Stepwise changes to an antibody Fv against a carrier domain-containing protein

The target was a carrier domain-containing protein from Gammaproteobacteria, or possibly one domain of it.

Target sequence: MTEQYQELVDWVITKKKLPVDFSLDQDLVDSGILDSLFFVEYVLMIQELSGKEIEVGEELLESTRSLTKVKTNFFQ

Starting Fv, numbered sequentially along each chain: VH: EVQLVQSGRGLVRPGGSLRLSCAASGFTDDGIKFSWVRQGPGMGLEWVSTINPSVGRTYYVDSVKGRFTISRDNSKDTLFLHMTSLRAEDTAVYYCAKILRDLSSGYYSVSWGQGTLVTVSS VL: DIVMTQSPSTLSASVGDRVTITCRASQSINNNLAWYQQKPGKAPKLLMYKASTLETGVPSRFSGSGSGTEFTLTISSLQTDDFATYYCQKSVGSRLTFGPGTKVEIK

Predicted complex (target, then binder):
Amino acid sequence: MTEQYQELVDWVITKKKLPVDFSLDQDLVDSGILDSLFFVEYVLMIQELSGKEIEVGEELLESTRSLTKVKTNFFQ
Amino acid sequence: EVQLVQSGRGLVRPGGSLRLSCAASGFTDDGIKFSWVRQGPGMGLEWVSTINPSVGRTYYVDSVKGRFTISRDNSKDTLFLHMTSLRAEDTAVYYCAKILRDLSSGYYSVSWGQGTLVTVSS
Amino acid sequence: DIVMTQSPSTLSASVGDRVTITCRASQSINNNLAWYQQKPGKAPKLLMYKASTLETGVPSRFSGSGSGTEFTLTISSLQTDDFATYYCQKSVGSRLTFGPGTKVEIK
């Protein structure tokens, strides 16, 4: 699972042109990194790399708002 | 349909080294990855290595880890596979592949090289 | 790592037969499965992706189904051009593991 999480991190860094040492704890919502268009792709990529289905609901944003939260909730 | 152009044949002794090349484009395109895939005589296809050129991250099948290195030229038109400590079981046709995946549309495509025969023999 | 398996390893069939090939992944890959056809001395040819989406130019006698861990390739009426080896492949992530292949031979 560690490699697939790293692939997600690499993809976010590439898509949003972030530094390679970007903090995994940074809030992606408050920073503006997760805009509405990117968020759809982001959720799709989490599903593909984790092999898990993500329920669309009120808690979706909270469970995905940092890369650390994504690791905890979807990558073990 | 884009075709990738590979280097010619390689013949090498066990323990030897060889560098394969593949003329390729789109190293900076979003959603592009490059892979090497090999096929031994009478054998199935085996994925060998992938590079994500956006970040330079590389991946290897366990049997070649520490011996093979996937890389690209700084000019960004050439993919390489550096092979060292070659063994008889590395004898295969080696294909390069350019893989495009568009997540939003679900589109997926693969462009292949013509194959390079590598023979590892005494 | 995700292991891909296929059955059968070899299949003998006649022109006009319905042919079914099965692929299994050791963990869910959702619908991220590709099928390839390969003839001797040639690079593999992509037949379909996302388990069931046909590549452009692939005849409609080819169809795919499945999701999660089990997938099927079906040729509804085998033609002479279809005698080949078929591979499934995990098409998600960077480790693009192939199944061991299914050789479809003339009976």

All structures were predicted, and every outcome was computed from their interfaces rather than measured.

The first step, light N32→H + light R95→H, was predicted to be harmless, and the starting design remained the running best. In CDR-L1, H32 lay against target E48, which the asparagine had only grazed. In CDR-L3, H95 replaced the arginine's salt bridge to target E3 with a hydrogen bond. Closer contact at one glutamate may have offset weaker charge pairing at the other.

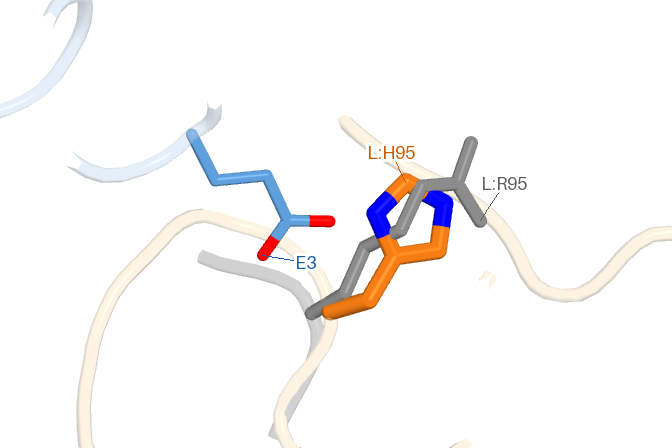
Light R95→H beside target E3, with the old binder laid onto the new pose, the old side chain in gray, the new one in orange and the target in blue. Only one of the repeated predictions is pictured each time, with dashes for its possible hydrogen bonds; a bond that most other predictions lack is treated as absent in the text.

Heavy P53→V + light S94→F came out ahead in the prediction and became the running best. Light S94 had hydrogen-bonded to target E7, whereas F94 rested against target E3 and Q6 and bonded to E3 through its backbone. Light N32 gained a hydrogen bond to target E48, and heavy D30 lost its salt bridge to target K15. An aromatic ring can cover the aliphatic stems of polar helix residues, which offered a plausible explanation. Neither residue at heavy 53 touched the target steadily, but an effect on the shape of CDR-H2 could not be excluded.

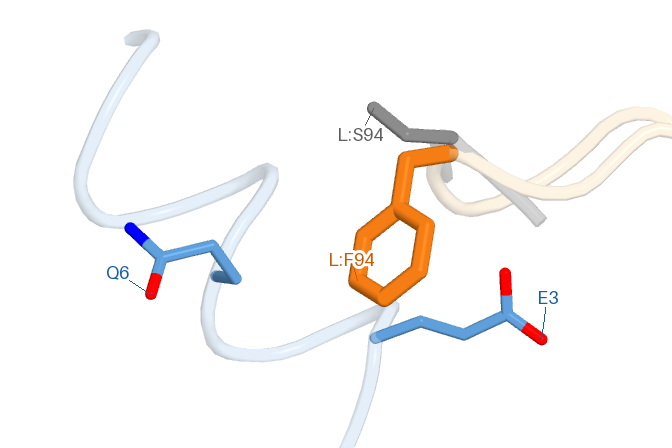
Light S94→F with target E3 and Q6, the old binder laid onto the new pose.

Next, heavy R57→L + heavy L103→F was predicted to be harmful and was dropped. In CDR-H2, R57 had lain along target Q6 and formed a salt bridge with D10. Leucine touched target D10 and V20 but had no charge to offer. In CDR-H3, F103 kept the leucine's contacts with target E7, M45 and L49 while exchanging W11 for E48. The lost salt bridge was a likely cost, although the changes were not separated.

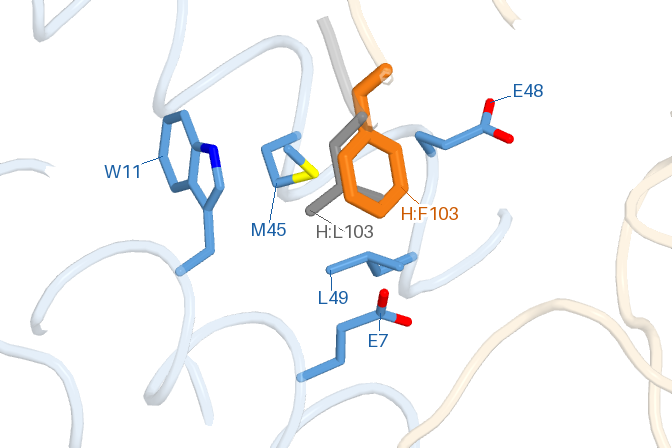
Heavy L103→F among target E7, W11, M45, E48 and L49.

With heavy R57→K + light F94→S, the design came out behind the running best in the prediction. Lysine preserved the salt bridge to target D10 but no longer reached Q6. The restored serine returned to hydrogen bonding with target E7, giving up the ring's contacts with E3 and Q6. The pose shifted, and heavy R101 lost a salt bridge to target E7. A positive charge at heavy 57 was thus not enough to sustain this variant, perhaps because both changes uncovered target Q6.

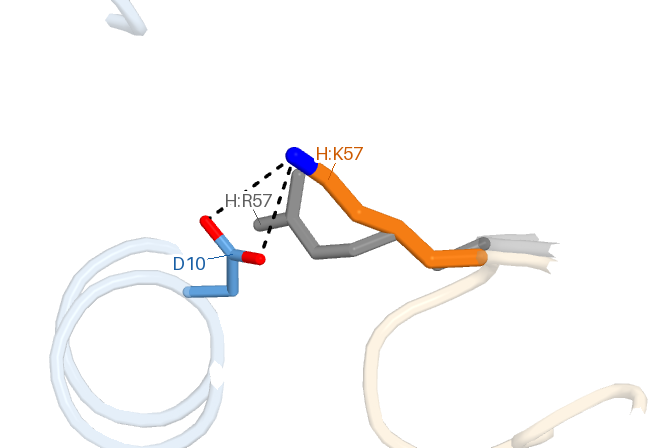
Heavy R57→K beside target D10, the old binder laid onto the new pose.

Heavy L103→N + light F94→K was predicted to be very harmful. The variant could not be placed reliably on the target, so its contacts were unknown. Heavy L103 had sat among target E7, W11, M45 and L49, a largely hydrophobic patch that would poorly suit a small amide. Losing the light F94 ring at the same time may have compounded the damage.

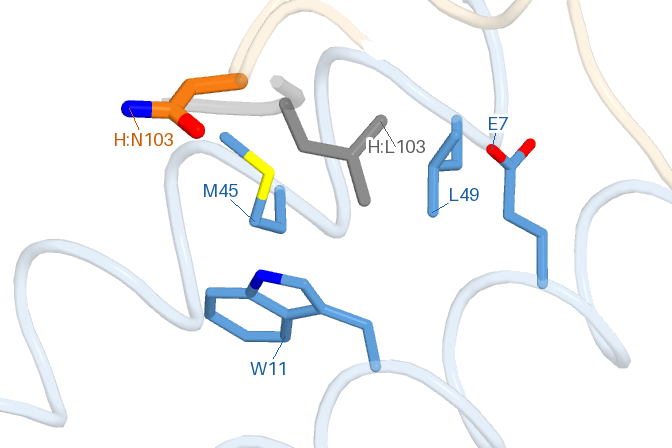
Heavy L103→N with target E7, W11, M45 and L49, the variant laid onto the earlier design's pose.

The following step, heavy D30→N + light G93→K, came out far behind in the prediction and also yielded no dependable complex. Heavy D30, in CDR-H1, had touched target T14, and asparagine was similar in size. Light G93 had been close enough to target E7 to form a backbone hydrogen bond. A long lysine may not have fitted there, despite the acidic surroundings.

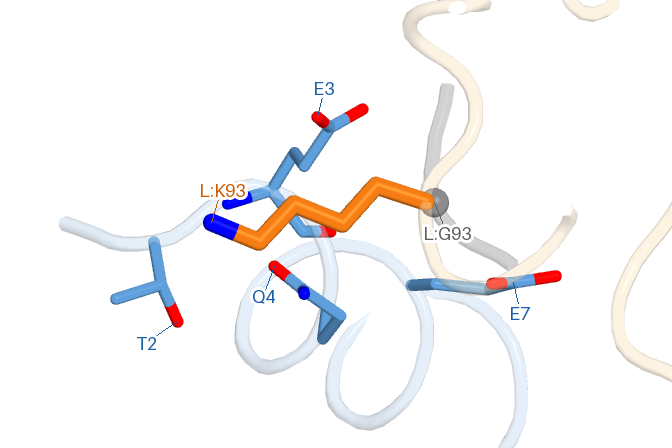
Light G93→K near target T2, E3, Q4 and E7, the variant laid onto the earlier design's pose.

On its own, heavy V55→N was predicted to be harmful. The CDR-H2 valine had nestled against target D10 and I13, whereas asparagine met T14 instead. Heavy R57 and Y59 both lost touch with target Q6, and heavy L103 with W11. These losses suggested that a compact nonpolar side chain here helped seat the neighbouring residues on the helix.

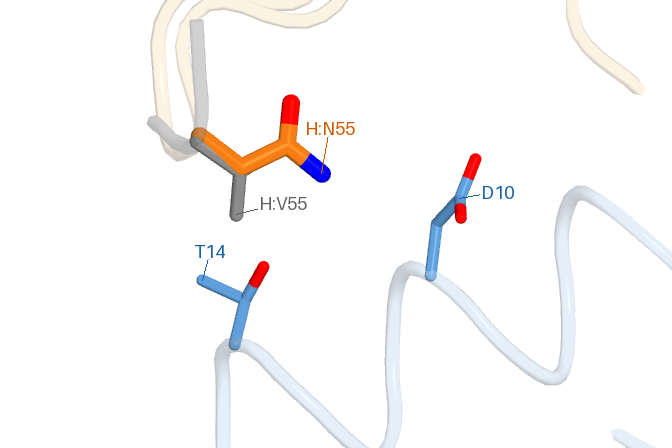
Heavy V55→N with target D10 and T14, the old binder laid onto the new pose.

For heavy N52→R + light F94→N, the prediction put the design far behind the running best. No trustworthy binding arrangement emerged. Heavy N52 had hydrogen-bonded to target D10, and arginine, although complementary in charge, may have been too long for that spot. The light-chain change again removed the ring from target E3 and Q6, so either could have been responsible.

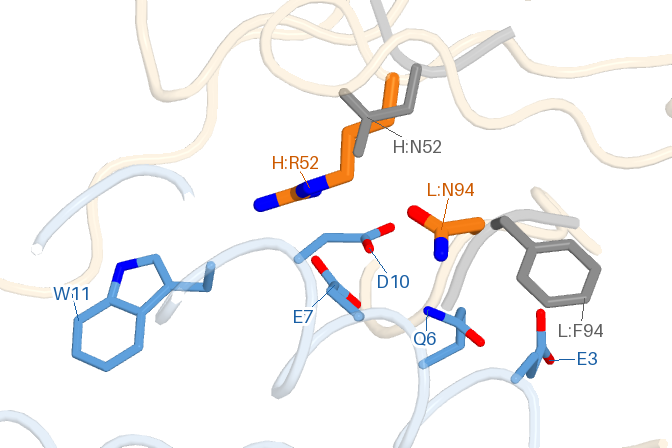
Light F94→N and heavy N52→R with target E3, Q6, E7, D10 and W11.

Heavy L103→Y was predicted to be helpful and was carried forward as the running best. Like leucine, tyrosine contacted target E7, M45 and L49. It traded W11 for E48 and added a hydrogen bond to E7. Tyrosine seemed to suit this mixed surface, with a ring for the hydrophobic residues and a hydroxyl for the carboxylate. Phenylalanine had made similar contacts without that bond, but had been tested only alongside heavy R57→L, so the hydroxyl's contribution remained an inference.

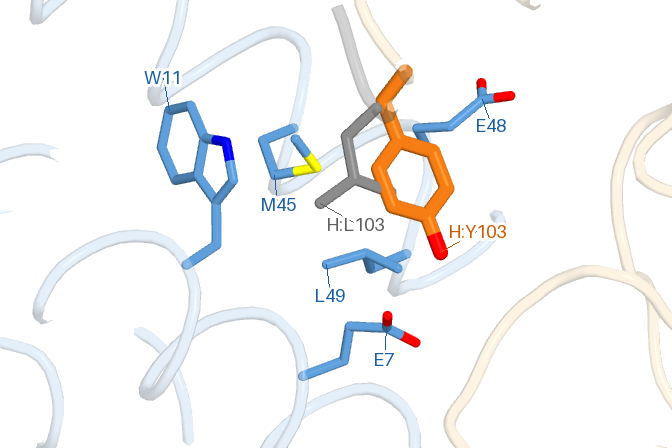
Heavy L103→Y among target E7, W11, M45, E48 and L49.

Heavy S54→E came out level in the prediction and was not kept. Serine had rested against target T14, which glutamate only brushed. This CDR-H2 position appeared to contribute little, and the added charge may have pointed toward solvent.

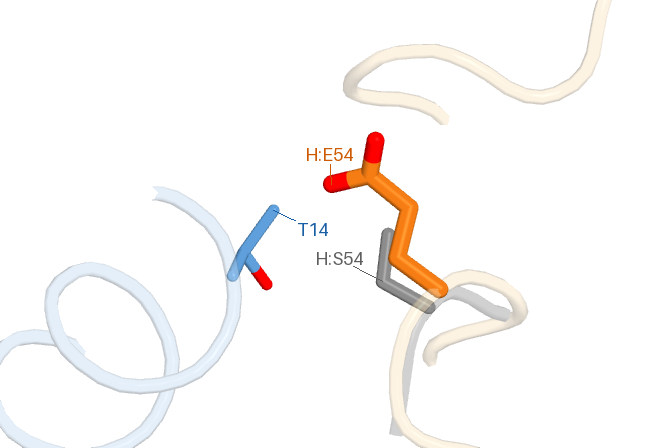
Heavy S54→E beside target T14.

The pairing of heavy N52→T + light G93→P was predicted to be strongly harmful. Heavy N52 was by now only marginally in contact with target D10, as was its replacement. Proline touched target E3 and E7 but lacked the glycine's backbone hydrogen bond to E7. Elsewhere, heavy Y59 lost its contact with target Q6 and its hydrogen bond to D10, and heavy R57 lost a bond to the target V20 backbone. Proline may have strained CDR-L3, or threonine may have disturbed CDR-H2.

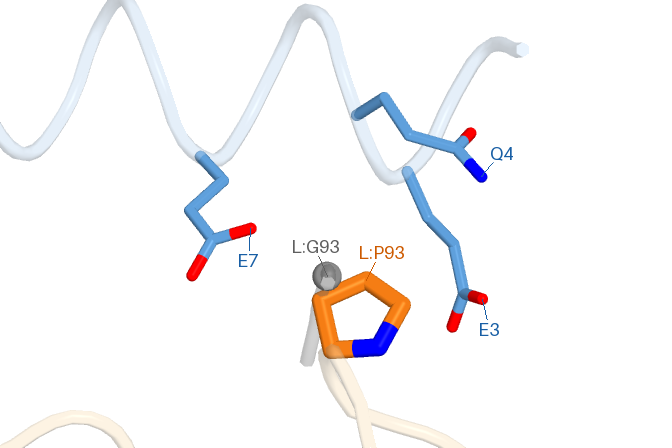
Light G93→P with target E3, Q4 and E7.

Light R95→E, tested alone, came out behind in the prediction. Glutamate still lay against target E3 and kept the backbone hydrogen bond, but the salt bridge gave way to two negative charges in close proximity. Since histidine had been tolerated in the first step, repulsion probably mattered more than the loss of arginine itself.

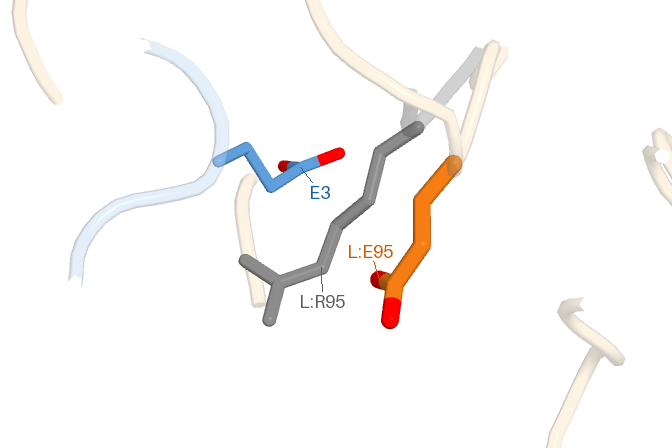
Light R95→E beside target E3.

Light V92→I + light G93→A came out ahead in the prediction, and both changes entered the running best. Isoleucine maintained the valine's contact with target L49 using a slightly larger hydrophobic group. Alanine fitted against target E3 and E7, while the glycine's backbone hydrogen bond disappeared. That bond was therefore dispensable here, and its loss alone was unlikely to explain the proline result. Modest added bulk may have improved the fit of CDR-L3, although neither change could be credited separately.

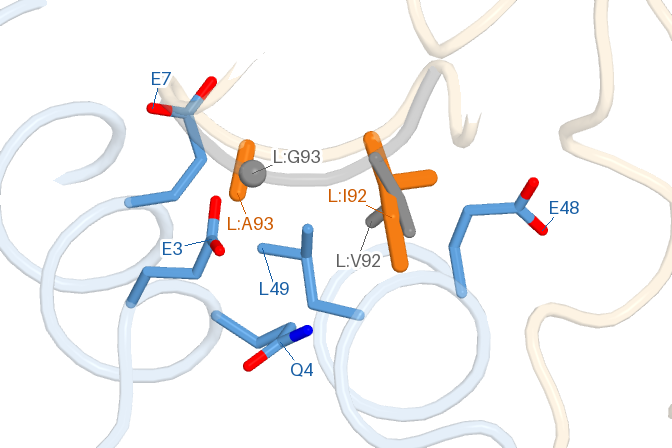
Light V92→I and light G93→A with target E3, Q4, E7, E48 and L49.

Heavy G31→Y + light N32→Y was predicted to be harmless, leaving the running best unchanged. Heavy 31 had no lasting target contact as either residue. Light Y32 hydrogen-bonded to target E48 just as asparagine had. Light I92 gained contact with target Q4 while light K50 lost its salt bridge to E48, and these effects may have cancelled.

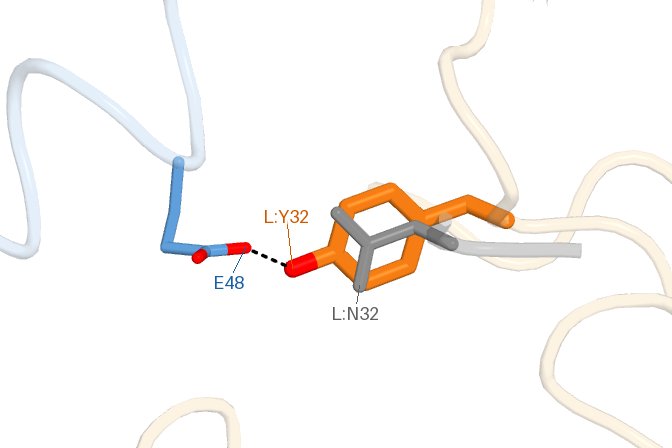
Light N32→Y beside target E48.

After heavy R101→P + light N32→D, the design came out far behind in the prediction. In CDR-H3, R101 had formed a salt bridge with target E7, but proline made no consistent contact and may also have distorted the loop. Light D32 put a negative charge beside target E48 in place of a hydrogen bond. Light F94 also lost its backbone bond to target E3. Both changes reduced charge complementarity with this acidic surface, which probably contributed to the decline.

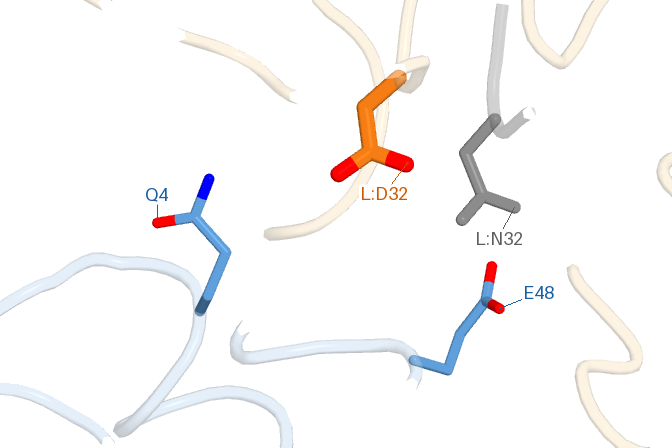
Light N32→D with target Q4 and E48.

Heavy D30→I + light S28→T was predicted to be harmless and was not adopted. Isoleucine only skimmed target T14, which aspartate had contacted more fully, and light 28 made no stable contact before or after. This tolerance at heavy 30 suggested that light G93→K had been the more damaging partner of heavy D30→N earlier.

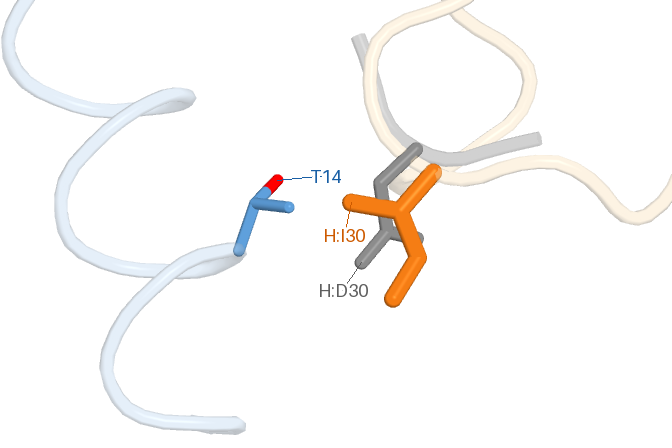
Heavy D30→I beside target T14.

The best design overall carried heavy P53→V + heavy L103→Y + light V92→I + light G93→A + light S94→F. It came out far ahead of the starting design in the prediction, with a confidently modelled interface.

Final sequence: VH: EVQLVQSGRGLVRPGGSLRLSCAASGFTDDGIKFSWVRQGPGMGLEWVSTINVSVGRTYYVDSVKGRFTISRDNSKDTLFLHMTSLRAEDTAVYYCAKILRDYSSGYYSVSWGQGTLVTVSS VL: DIVMTQSPSTLSASVGDRVTITCRASQSINNNLAWYQQKPGKAPKLLMYKASTLETGVPSRFSGSGSGTEFTLTISSLQTDDFATYYCQKSIAFRLTFGPGTKVEIK

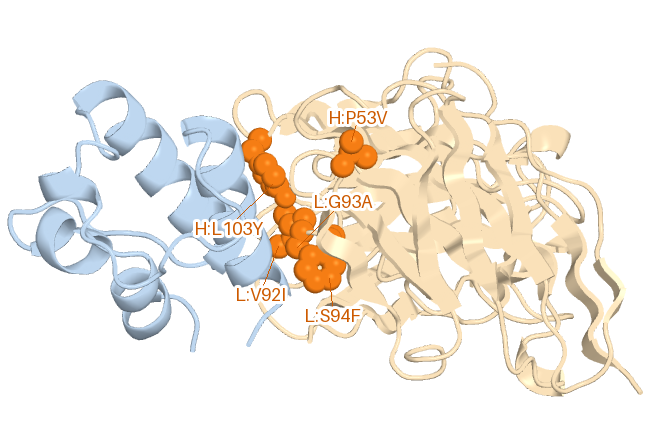
The whole final complex, with the target in pale blue, the binder in pale orange and side chains differing from the start as orange spheres.

Overall, the predictions favored a binder that met the target's helical carboxylates with positive charges or hydrogen-bond donors. Light K90 and R95 paired with target E3, heavy K33 and R101 with E7, heavy R57 and Y59 with D10, and light N32 and K50 with E48. Between these polar contacts, the preferred design had tyrosine at heavy 103, spanning target E7, M45 and L49, and a compact hydrophobe at heavy 55 against target D10 and I13. In CDR-L3 it had an aliphatic residue at light 92 against target L49, a small one at light 93, and an aromatic ring at light 94 over target E3 and Q6. Heavy 30, 31 and 54 and light 28 appeared more permissive.

Single changes argued against an acid at light 95 and against asparagine at heavy 55. With less certainty, paired changes argued against an acid at light 32, lysine or proline at light 93, polar replacements for light F94, asparagine at heavy 103, and replacing heavy N52, R57 or R101. Added positive charge was not a general remedy on this acidic target, and appeared useful only where the side chain also fitted.